# Reading a minibinder interface, swap by swap

The target is ribosomal-protein-alanine acetyltransferase from Thermoplasmata.

Target sequence: MAVVVARRFKKDDFFPVMKLIYKIFPERYDPFLIINLSEVFSDGFIVAEENNKIVGFIIGVKTSEETARILLLGVEEKHRDKGVGSLLLNRFIREMILNGSRYVQLEVRMGNKKAINFYKKHGFHITQILPRLYRNGEDGYLMERRL

Starting minibinder sequence: MRRMTRREQKERLRAVLERLIAETRRKIEREGPTRRTVEMLRVLLALRAVLAADSPDDDPDVATVIQGLIELMRRRRQ

A model of the two together, with the target as the first chain:
Amino acid sequence: MAVVVARRFKKDDFFPVMKLIYKIFPERYDPFLIINLSEVFSDGFIVAEENNKIVGFIIGVKTSEETARILLLGVEEKHRDKGVGSLLLNRFIREMILNGSRYVQLEVRMGNKKAINFYKKHGFHITQILPRLYRNGEDGYLMERRL
Amino acid sequence: MRRMTRREQKERLRAVLERLIAETRRKIEREGPTRRTVEMLRVLLALRAVLAADSPDDDPDVATVIQGLIELMRRRRQ
């Protein structure tokens, strides 16, 4: 198996990343929003690459000087459960530490036990219930890790 | 290593909002208004107004705009 490498997003990754986003998430994220956010928060946009193909991504932003927020984390189906999500998350956290963040936050569906357990393994904990956060009326959790 | 200040982030977000507003207006001109493009334009204009305010504390303005953009991202369905 070839080595999977996490690195910063670059402009040529845009189309492959958008294809993965649409494949993984039911929401139809605005591509113009994604590309413009990547220009402001370039250190929070990280891809996982194997053999010059994008196999995963993490997208996050800074919401304050001390706090970063993960917006999206996705891994292509064939590469799931092989440590790619952890590779992306650990690289993102390193970038946020270097950028002065003291906290990383995210929102997750209450019913997404797999994601909740994944983040708990990486030192995140639930700090708040967010009522009716998602379109289907599902509540969410705010999860946070102190860096 | 120099970190980007909240003021610099605010300035970059203003530029992003102007680009998104311009793109949304161009889409309306080419294809006509829809409920989604009108709503998007209204939200983007409100977020621009948040950043236009001369606030002594940039963190709440940036946080408000980032939350608004996240919400726009979640509302877009084809």

Every structure here is computed, and every binding outcome is inferred from those models rather than measured.

## The binding face of helix 3

Is M73R, in the binder's third helix, deleterious to binding? Yes, it is predicted to be. Met73 lies against the target's Tyr29 and Leu33, and with arginine there the binder can no longer be placed reliably. Both side chains are long and flexible, so the likely trouble is the charge brought to a greasy surface.

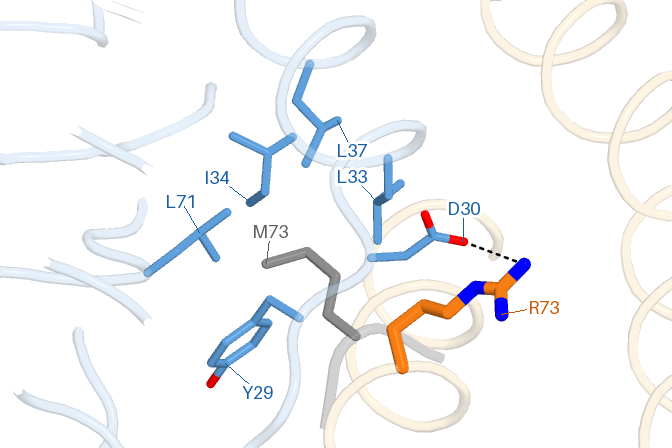
M73R is shown with the old side chain in gray, the new one in orange, and target residues including Tyr29 and Leu33 in blue. Dashes in these pictures mark polar contacts in a single prediction; the text goes by what most predictions agree on, which may be fewer bonds.

How does R76L, a turn further along, affect the thermodynamic favorability of binding? It is essentially unaffected in the prediction. Arg76 forms a salt bridge with the target's Asp30, whereas leucine only grazes the target's Arg28 and Arg135. The bridge seems to be worth little, as is common for ion pairs open to water. The starting design remains the parent sequence, the best so far and the one on which the next swap is made.

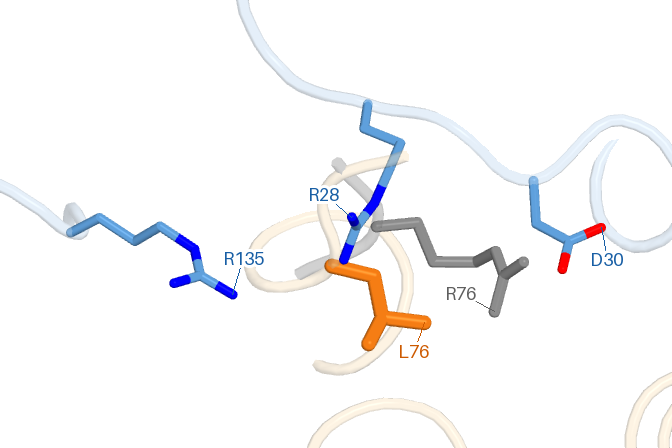
R76L is shown with the target's Arg28, Asp30 and Arg135.

Is I66V an upgrade over the parent sequence? Yes, it is a predicted upgrade, and it is carried forward. Ile66, earlier in helix 3, rests on the target's Phe41 and Thr63. Valine keeps both and adds the target's Val61. Being similarly branched but one carbon smaller, it may let the helix settle more snugly against this strand.

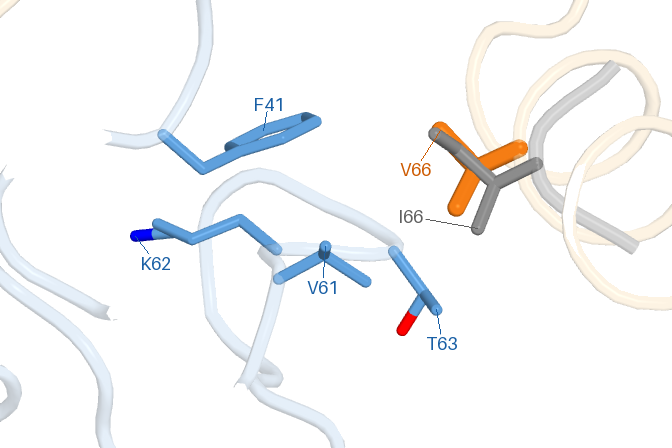
I66V is shown with the target's Phe41, Val61 and Thr63.

Which direction does affinity move with Q67E? Upward, by prediction, and the swap joins the parent sequence. Gln67 hardly reaches the target's Arg69, while glutamate forms a salt bridge with it. The binder's Arg76 loses its bridge to the target's Asp30, but that pairing already looks dispensable. Since glutamine and glutamate are nearly the same shape, the new charge probably explains the gain.

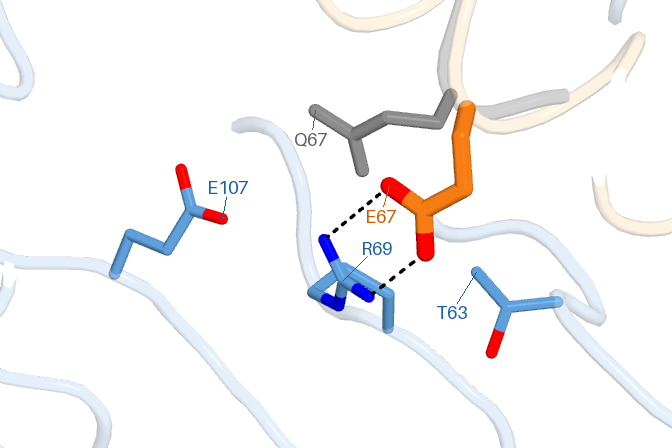
Q67E is shown with the target's Thr63, Arg69 and Glu107.

True or false: relative to the parent sequence, L69A would favor binding. False; it is predicted to disfavor binding strongly. Leu69 meets the target's Leu33, and the alanine design has no dependable bound arrangement. A lone methyl group is probably too short to maintain this hydrophobic contact.

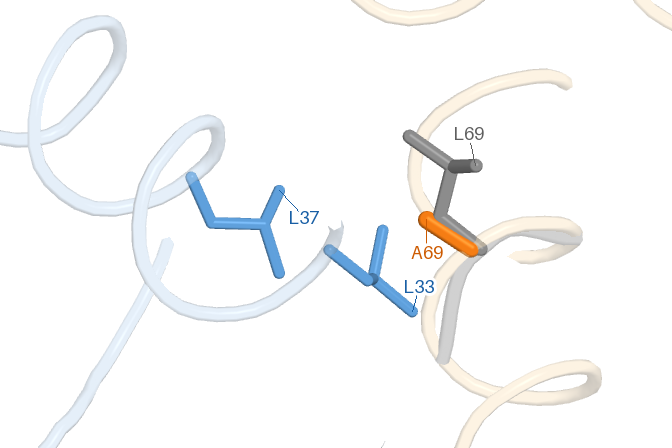
L69A is shown with the target's Leu33 and Leu37.

Is E67R together with R77P deleterious to binding? Yes, in the model. Glu67's salt bridge to the target's Arg69 disappears, as do Arg77's packing against the target's Arg135 and its hydrogen bond to that residue's backbone. Neither replacement finds a lasting partner, and the binder's Met73 leaves the target's Leu33. Reversing a charge beside an arginine could hurt, and so could putting proline in a helix, but this design cannot separate the two.

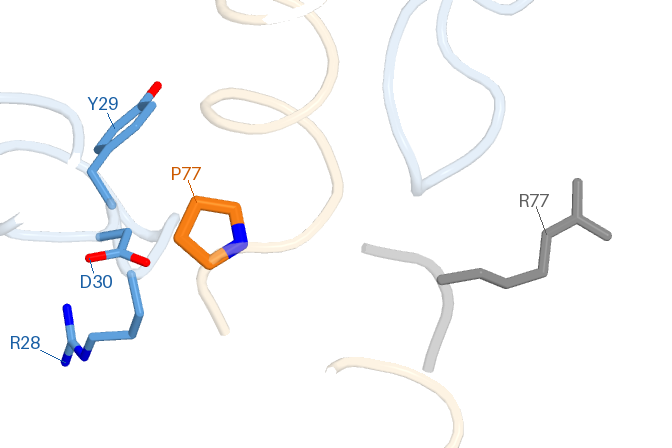
R77P is shown with the target's Arg28, Tyr29 and Asp30, with the old binder laid onto the new pose.

## Both helices around the target's Phe32 and Leu33

What does R19H, in helix 1, do to the thermodynamic favorability of binding? The computed favorability goes down. Arg19 hydrogen-bonds to the target's Asn36 and pairs with its Glu39. Histidine instead bonds to the target's Asp30 and leans on its Phe32, and the binder shifts.

In the new position, the binder's Met4 meets the target's Glu39 and Val40, and the binder's Arg12 trades a hydrogen bond to the Glu39 backbone for simple packing. Meanwhile the binder's Leu13 and Leu20 part from the target's Val40 and Phe32, respectively. The shorter, mostly neutral histidine apparently cannot stand in for arginine, and the new contacts do not make up the difference.

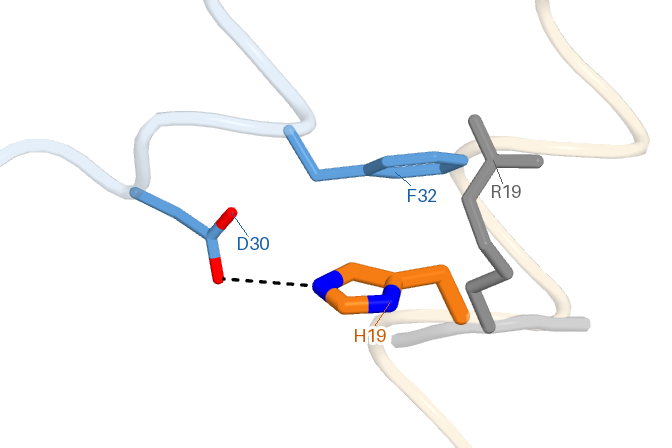
R19H is shown with the target's Asp30 and Phe32, with the old binder laid onto the new pose.

Is I70T with L72V, both in helix 3, an upgrade for binding? No, it is a large predicted downgrade. Ile70 sits against the target's Leu71, while Leu72 only brushes the target's Leu33. After the swaps, the model cannot settle on a placement. A smaller, more polar residue at position 70 is the natural suspect, although valine's weaker preference for helices could also matter.

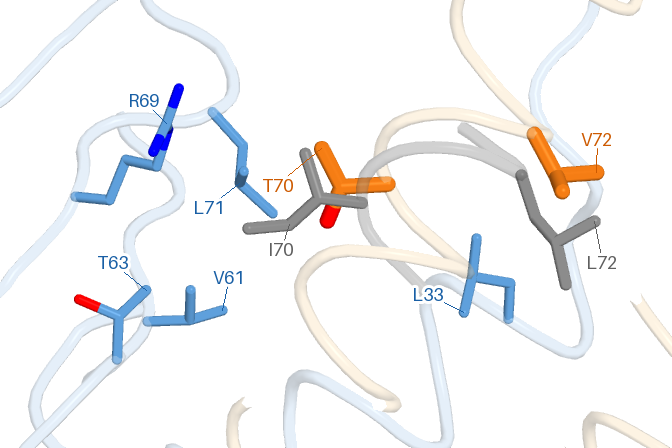
I70T and L72V are shown with target residues including Leu33, Arg69 and Leu71.

## Helix 1 and its surroundings

Which way does affinity move with R6L? The modelled affinity moves downward. Arg6, near the start of helix 1, lies against the target's Glu65, while leucine makes no consistent contact. A long, positive side chain plausibly suits this acidic loop residue better, even without a salt bridge.

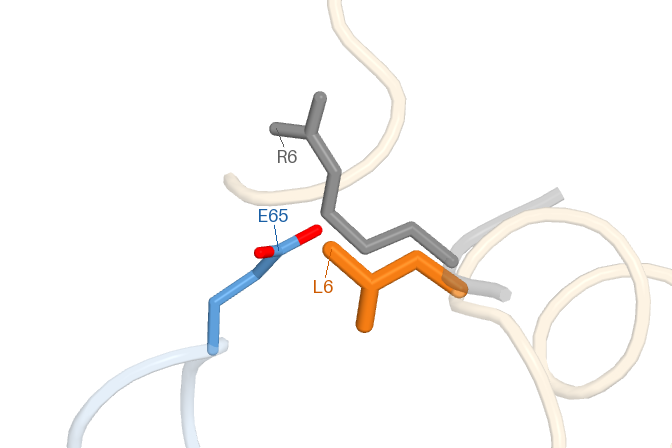
R6L is shown with the target's Glu65.

True or false: R12N would favor binding over the parent sequence. False; binding is expected to be far worse. Arg12 hydrogen-bonds to the backbone of the target's Glu39 and rests on its Val40. With asparagine, no trustworthy complex emerges. Asparagine can donate hydrogen bonds too, but it probably lacks the reach to do both jobs.

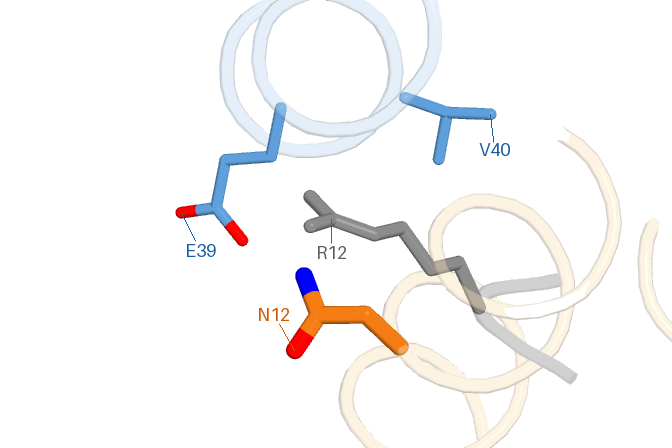
R12N is shown with the target's Glu39 and Val40, with the variant laid onto the earlier design's pose.

Is V16L deleterious to binding? Yes, according to the prediction. Valine and leucine both press against the target's Asn36 from the middle of helix 1, so the contacts do not explain the loss. One possibility is that there is little room for a larger side chain.

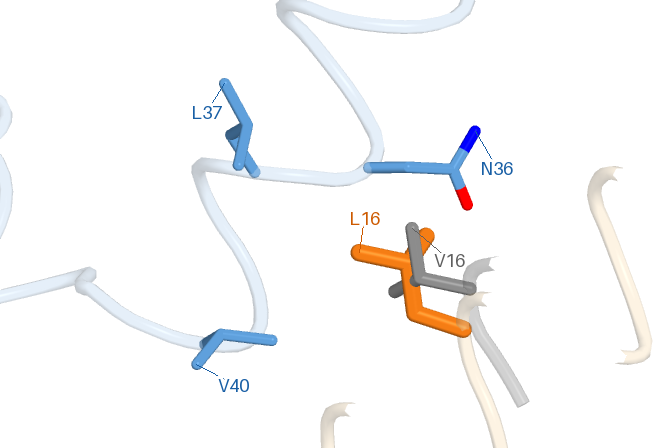
V16L is shown with the target's Asn36, Leu37 and Val40.

How is the thermodynamic favorability of binding affected by R6Y plus V16K? It drops sharply in the prediction. In the parent sequence, Arg6 touches the target's Glu65 and Val16 its Asn36, but this design's position on the target is uncertain. Losing the charge at position 6 and adding length at position 16 both echo earlier setbacks, and either or both could be responsible.

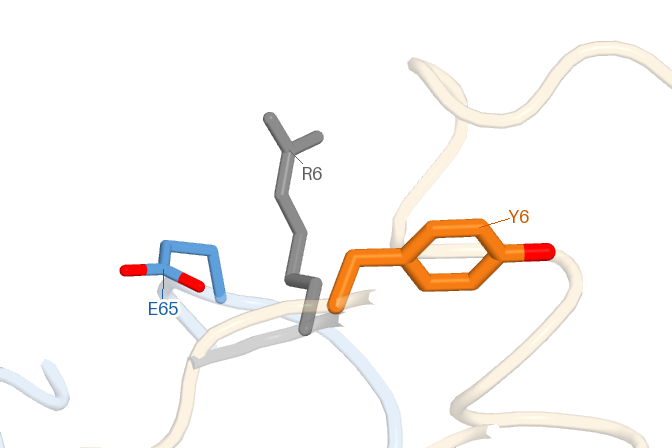
R6Y is shown with the target's Glu65, with the variant laid onto the earlier design's pose.

Is V16H alone an upgrade over the parent sequence? No, it is a steep downgrade in predicted binding. Where valine fits against the target's Asn36, histidine yields no convincing docked structure. A bulky, polar ring may be even harder to accommodate here than leucine.

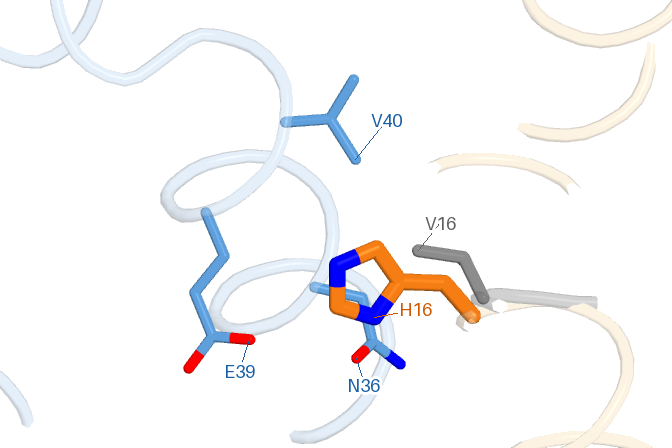
V16H is shown with the target's Asn36, Glu39 and Val40.

Which direction does affinity move with V16A and A63S together? Upward, in the model, and both swaps enter the parent sequence. Ala16 keeps valine's contact with the target's Asn36, which the binder's Leu20 now reaches too. On helix 3, Ala63 only skims the target's Thr63, whereas serine hydrogen-bonds to its backbone. The binder's Met73 loses touch with the target's Leu33. Relief of crowding and the added hydrogen bond are both plausible reasons for the gain, but neither swap is tested alone.

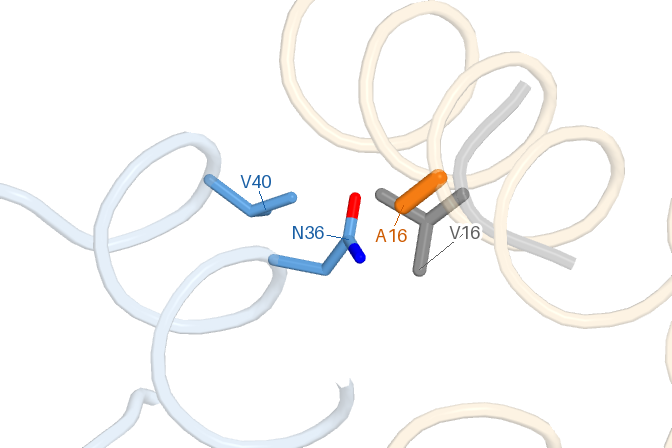
V16A is shown with the target's Asn36 and Val40.

## The chain ends and the middle of helix 3

True or false: on this updated parent sequence, R76L would favor binding. False; predicted binding is about the same. Arg76 now only brushes the target's Glu27 and Arg28, and leucine stays in faint contact with the latter. The binder's Met73 regains the target's Leu33, and its Arg77 gains a backbone hydrogen bond with the target's Arg135, without evident benefit. The swap is not kept.

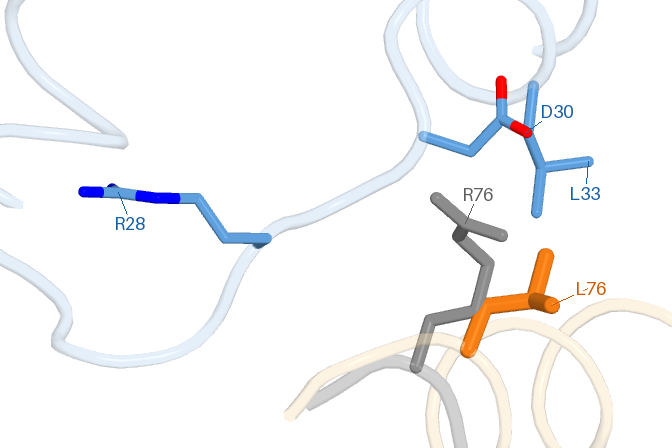
R76L is shown with the target's Arg28, Asp30 and Leu33.

Is R77A deleterious to binding? No, it is predicted to be neutral. In this parent sequence, Arg77 at the end of helix 3 has no persistent partner, and neither does alanine, so there seems little to lose. The contact between the binder's Met73 and the target's Leu33 returns here too, again without changing the outcome. Arg77 stays.

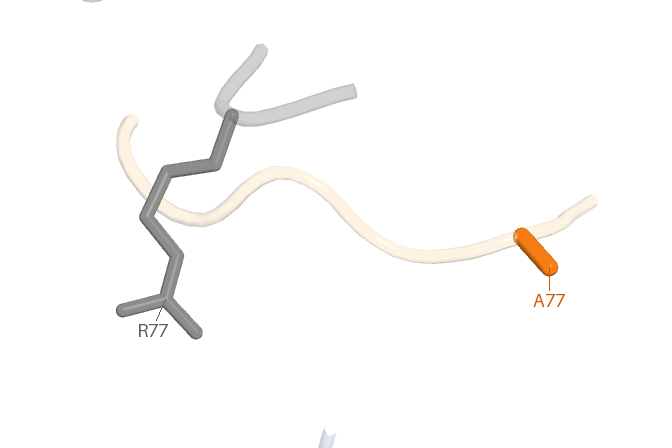
R77A is shown with the old binder laid onto the new pose and no target residue close enough to draw.

How does the thermodynamic favorability of binding respond to M4I? It is effectively unchanged in the model. Met4, in the binder's opening loop, grazes the target's Val40, and isoleucine grazes its Ser42 and Asp43 instead. Exchanging such marginal contacts appears to matter little, and the parent sequence stands.

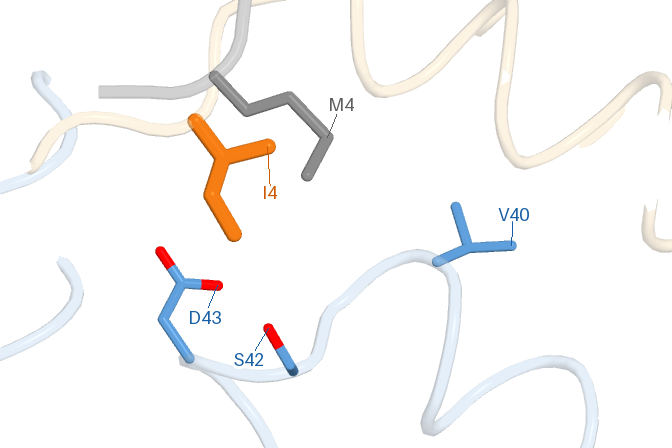
M4I is shown with the target's Val40, Ser42 and Asp43.

Is R7E with I70E an upgrade for binding? No, it is a severe predicted downgrade. Arg7, in helix 1, has no regular contact with the target, while Ile70 nestles against the target's Arg69 and Leu71. The new design cannot be docked with any certainty. Putting a charge into the packing at position 70 is the likelier cause, even with a target arginine nearby, although R7E may contribute.

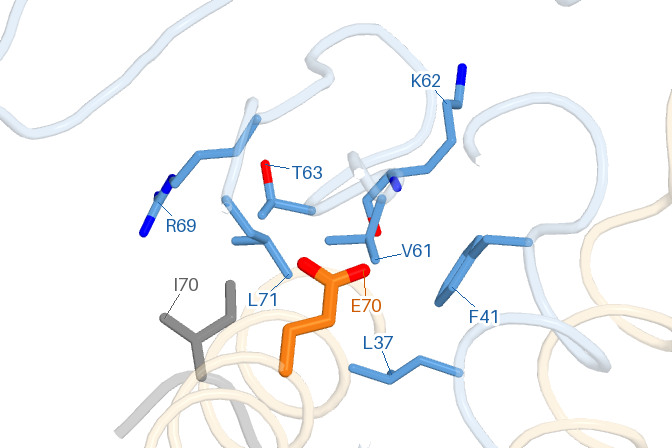
I70E is shown with target residues including Val61, Arg69 and Leu71, with the variant laid onto the earlier design's pose.

Where does affinity move with Q78L? Nowhere; the predicted affinity stays about where it is. Gln78, the binder's C-terminal residue, lies against the target's Arg135, while leucine holds no contact. A close approach between like charges, the binder's Arg74 and the target's Arg69, also disappears. These changes may cancel or may both be minor, and the swap is not kept.

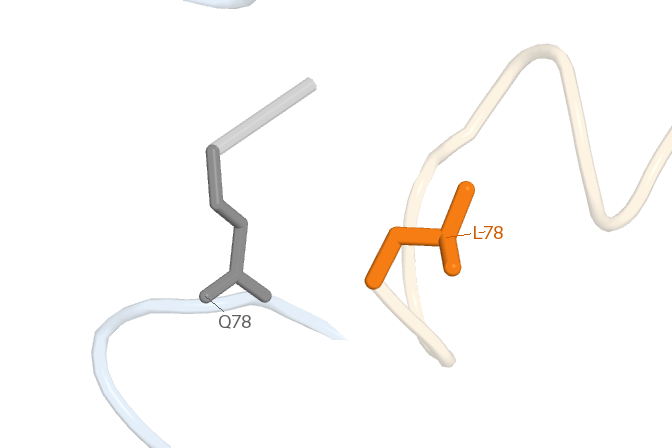
Q78L is shown with the old binder laid onto the new pose and no target residue close enough to draw.

## The whole interface

The best design overall carries V16A, A63S, I66V and Q67E. It is predicted to bind far better than the starting design, and its interface is modelled with confidence.

Final sequence: MRRMTRREQKERLRAALERLIAETRRKIEREGPTRRTVEMLRVLLALRAVLAADSPDDDPDVSTVVEGLIELMRRRRQ

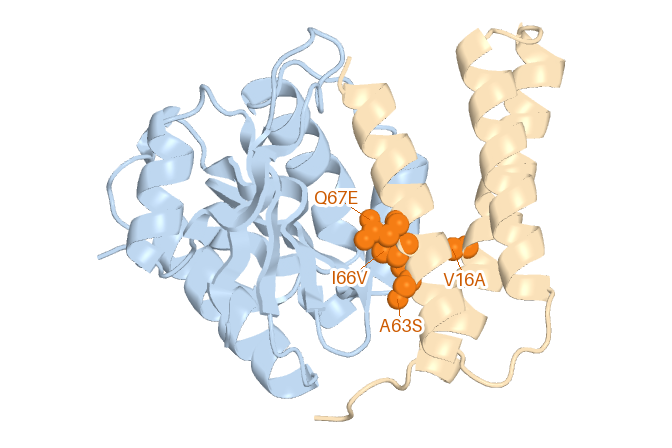
The final complex is shown with the target in pale blue, the binder in pale orange, and side chains that differ from the start as orange spheres.

The predictions favor a hydrophobic face on the binder's helix 3. Val66 fits the target's Phe41, Val61 and Thr63, Ile70 covers its Arg69 and Leu71, and Met73 ends up against its Tyr29, Ile34, Leu71 and Leu72. The binder's Leu69 is strongly preferred to alanine, although it is not among the final design's direct contacts. Polar partners border this face: the binder's Glu67 pairs with the target's Arg69, its Arg74 with the target's Glu107, and its Ser63 with the backbone of the target's Thr63. Of these three, only Glu67 is supported by a swap made alone.

On helix 1, the predictions favor arginine at positions 6, 12 and 19, reaching the target's Glu65, Glu39 backbone and Asn36, respectively. Position 16 does best when small, with alanine, accompanied by Ser63, leading the options tried. Binder positions 4, 76, 77 and 78 tolerate the single swaps made there but gain nothing from them.

The models disfavor bulk at position 16, shorter replacements for those three arginines, trimming Leu69 and placing a positive charge at position 73. On the less direct evidence of paired swaps, they also argue against a polar or charged residue at position 70, and against combining arginine at position 67 with proline at position 77.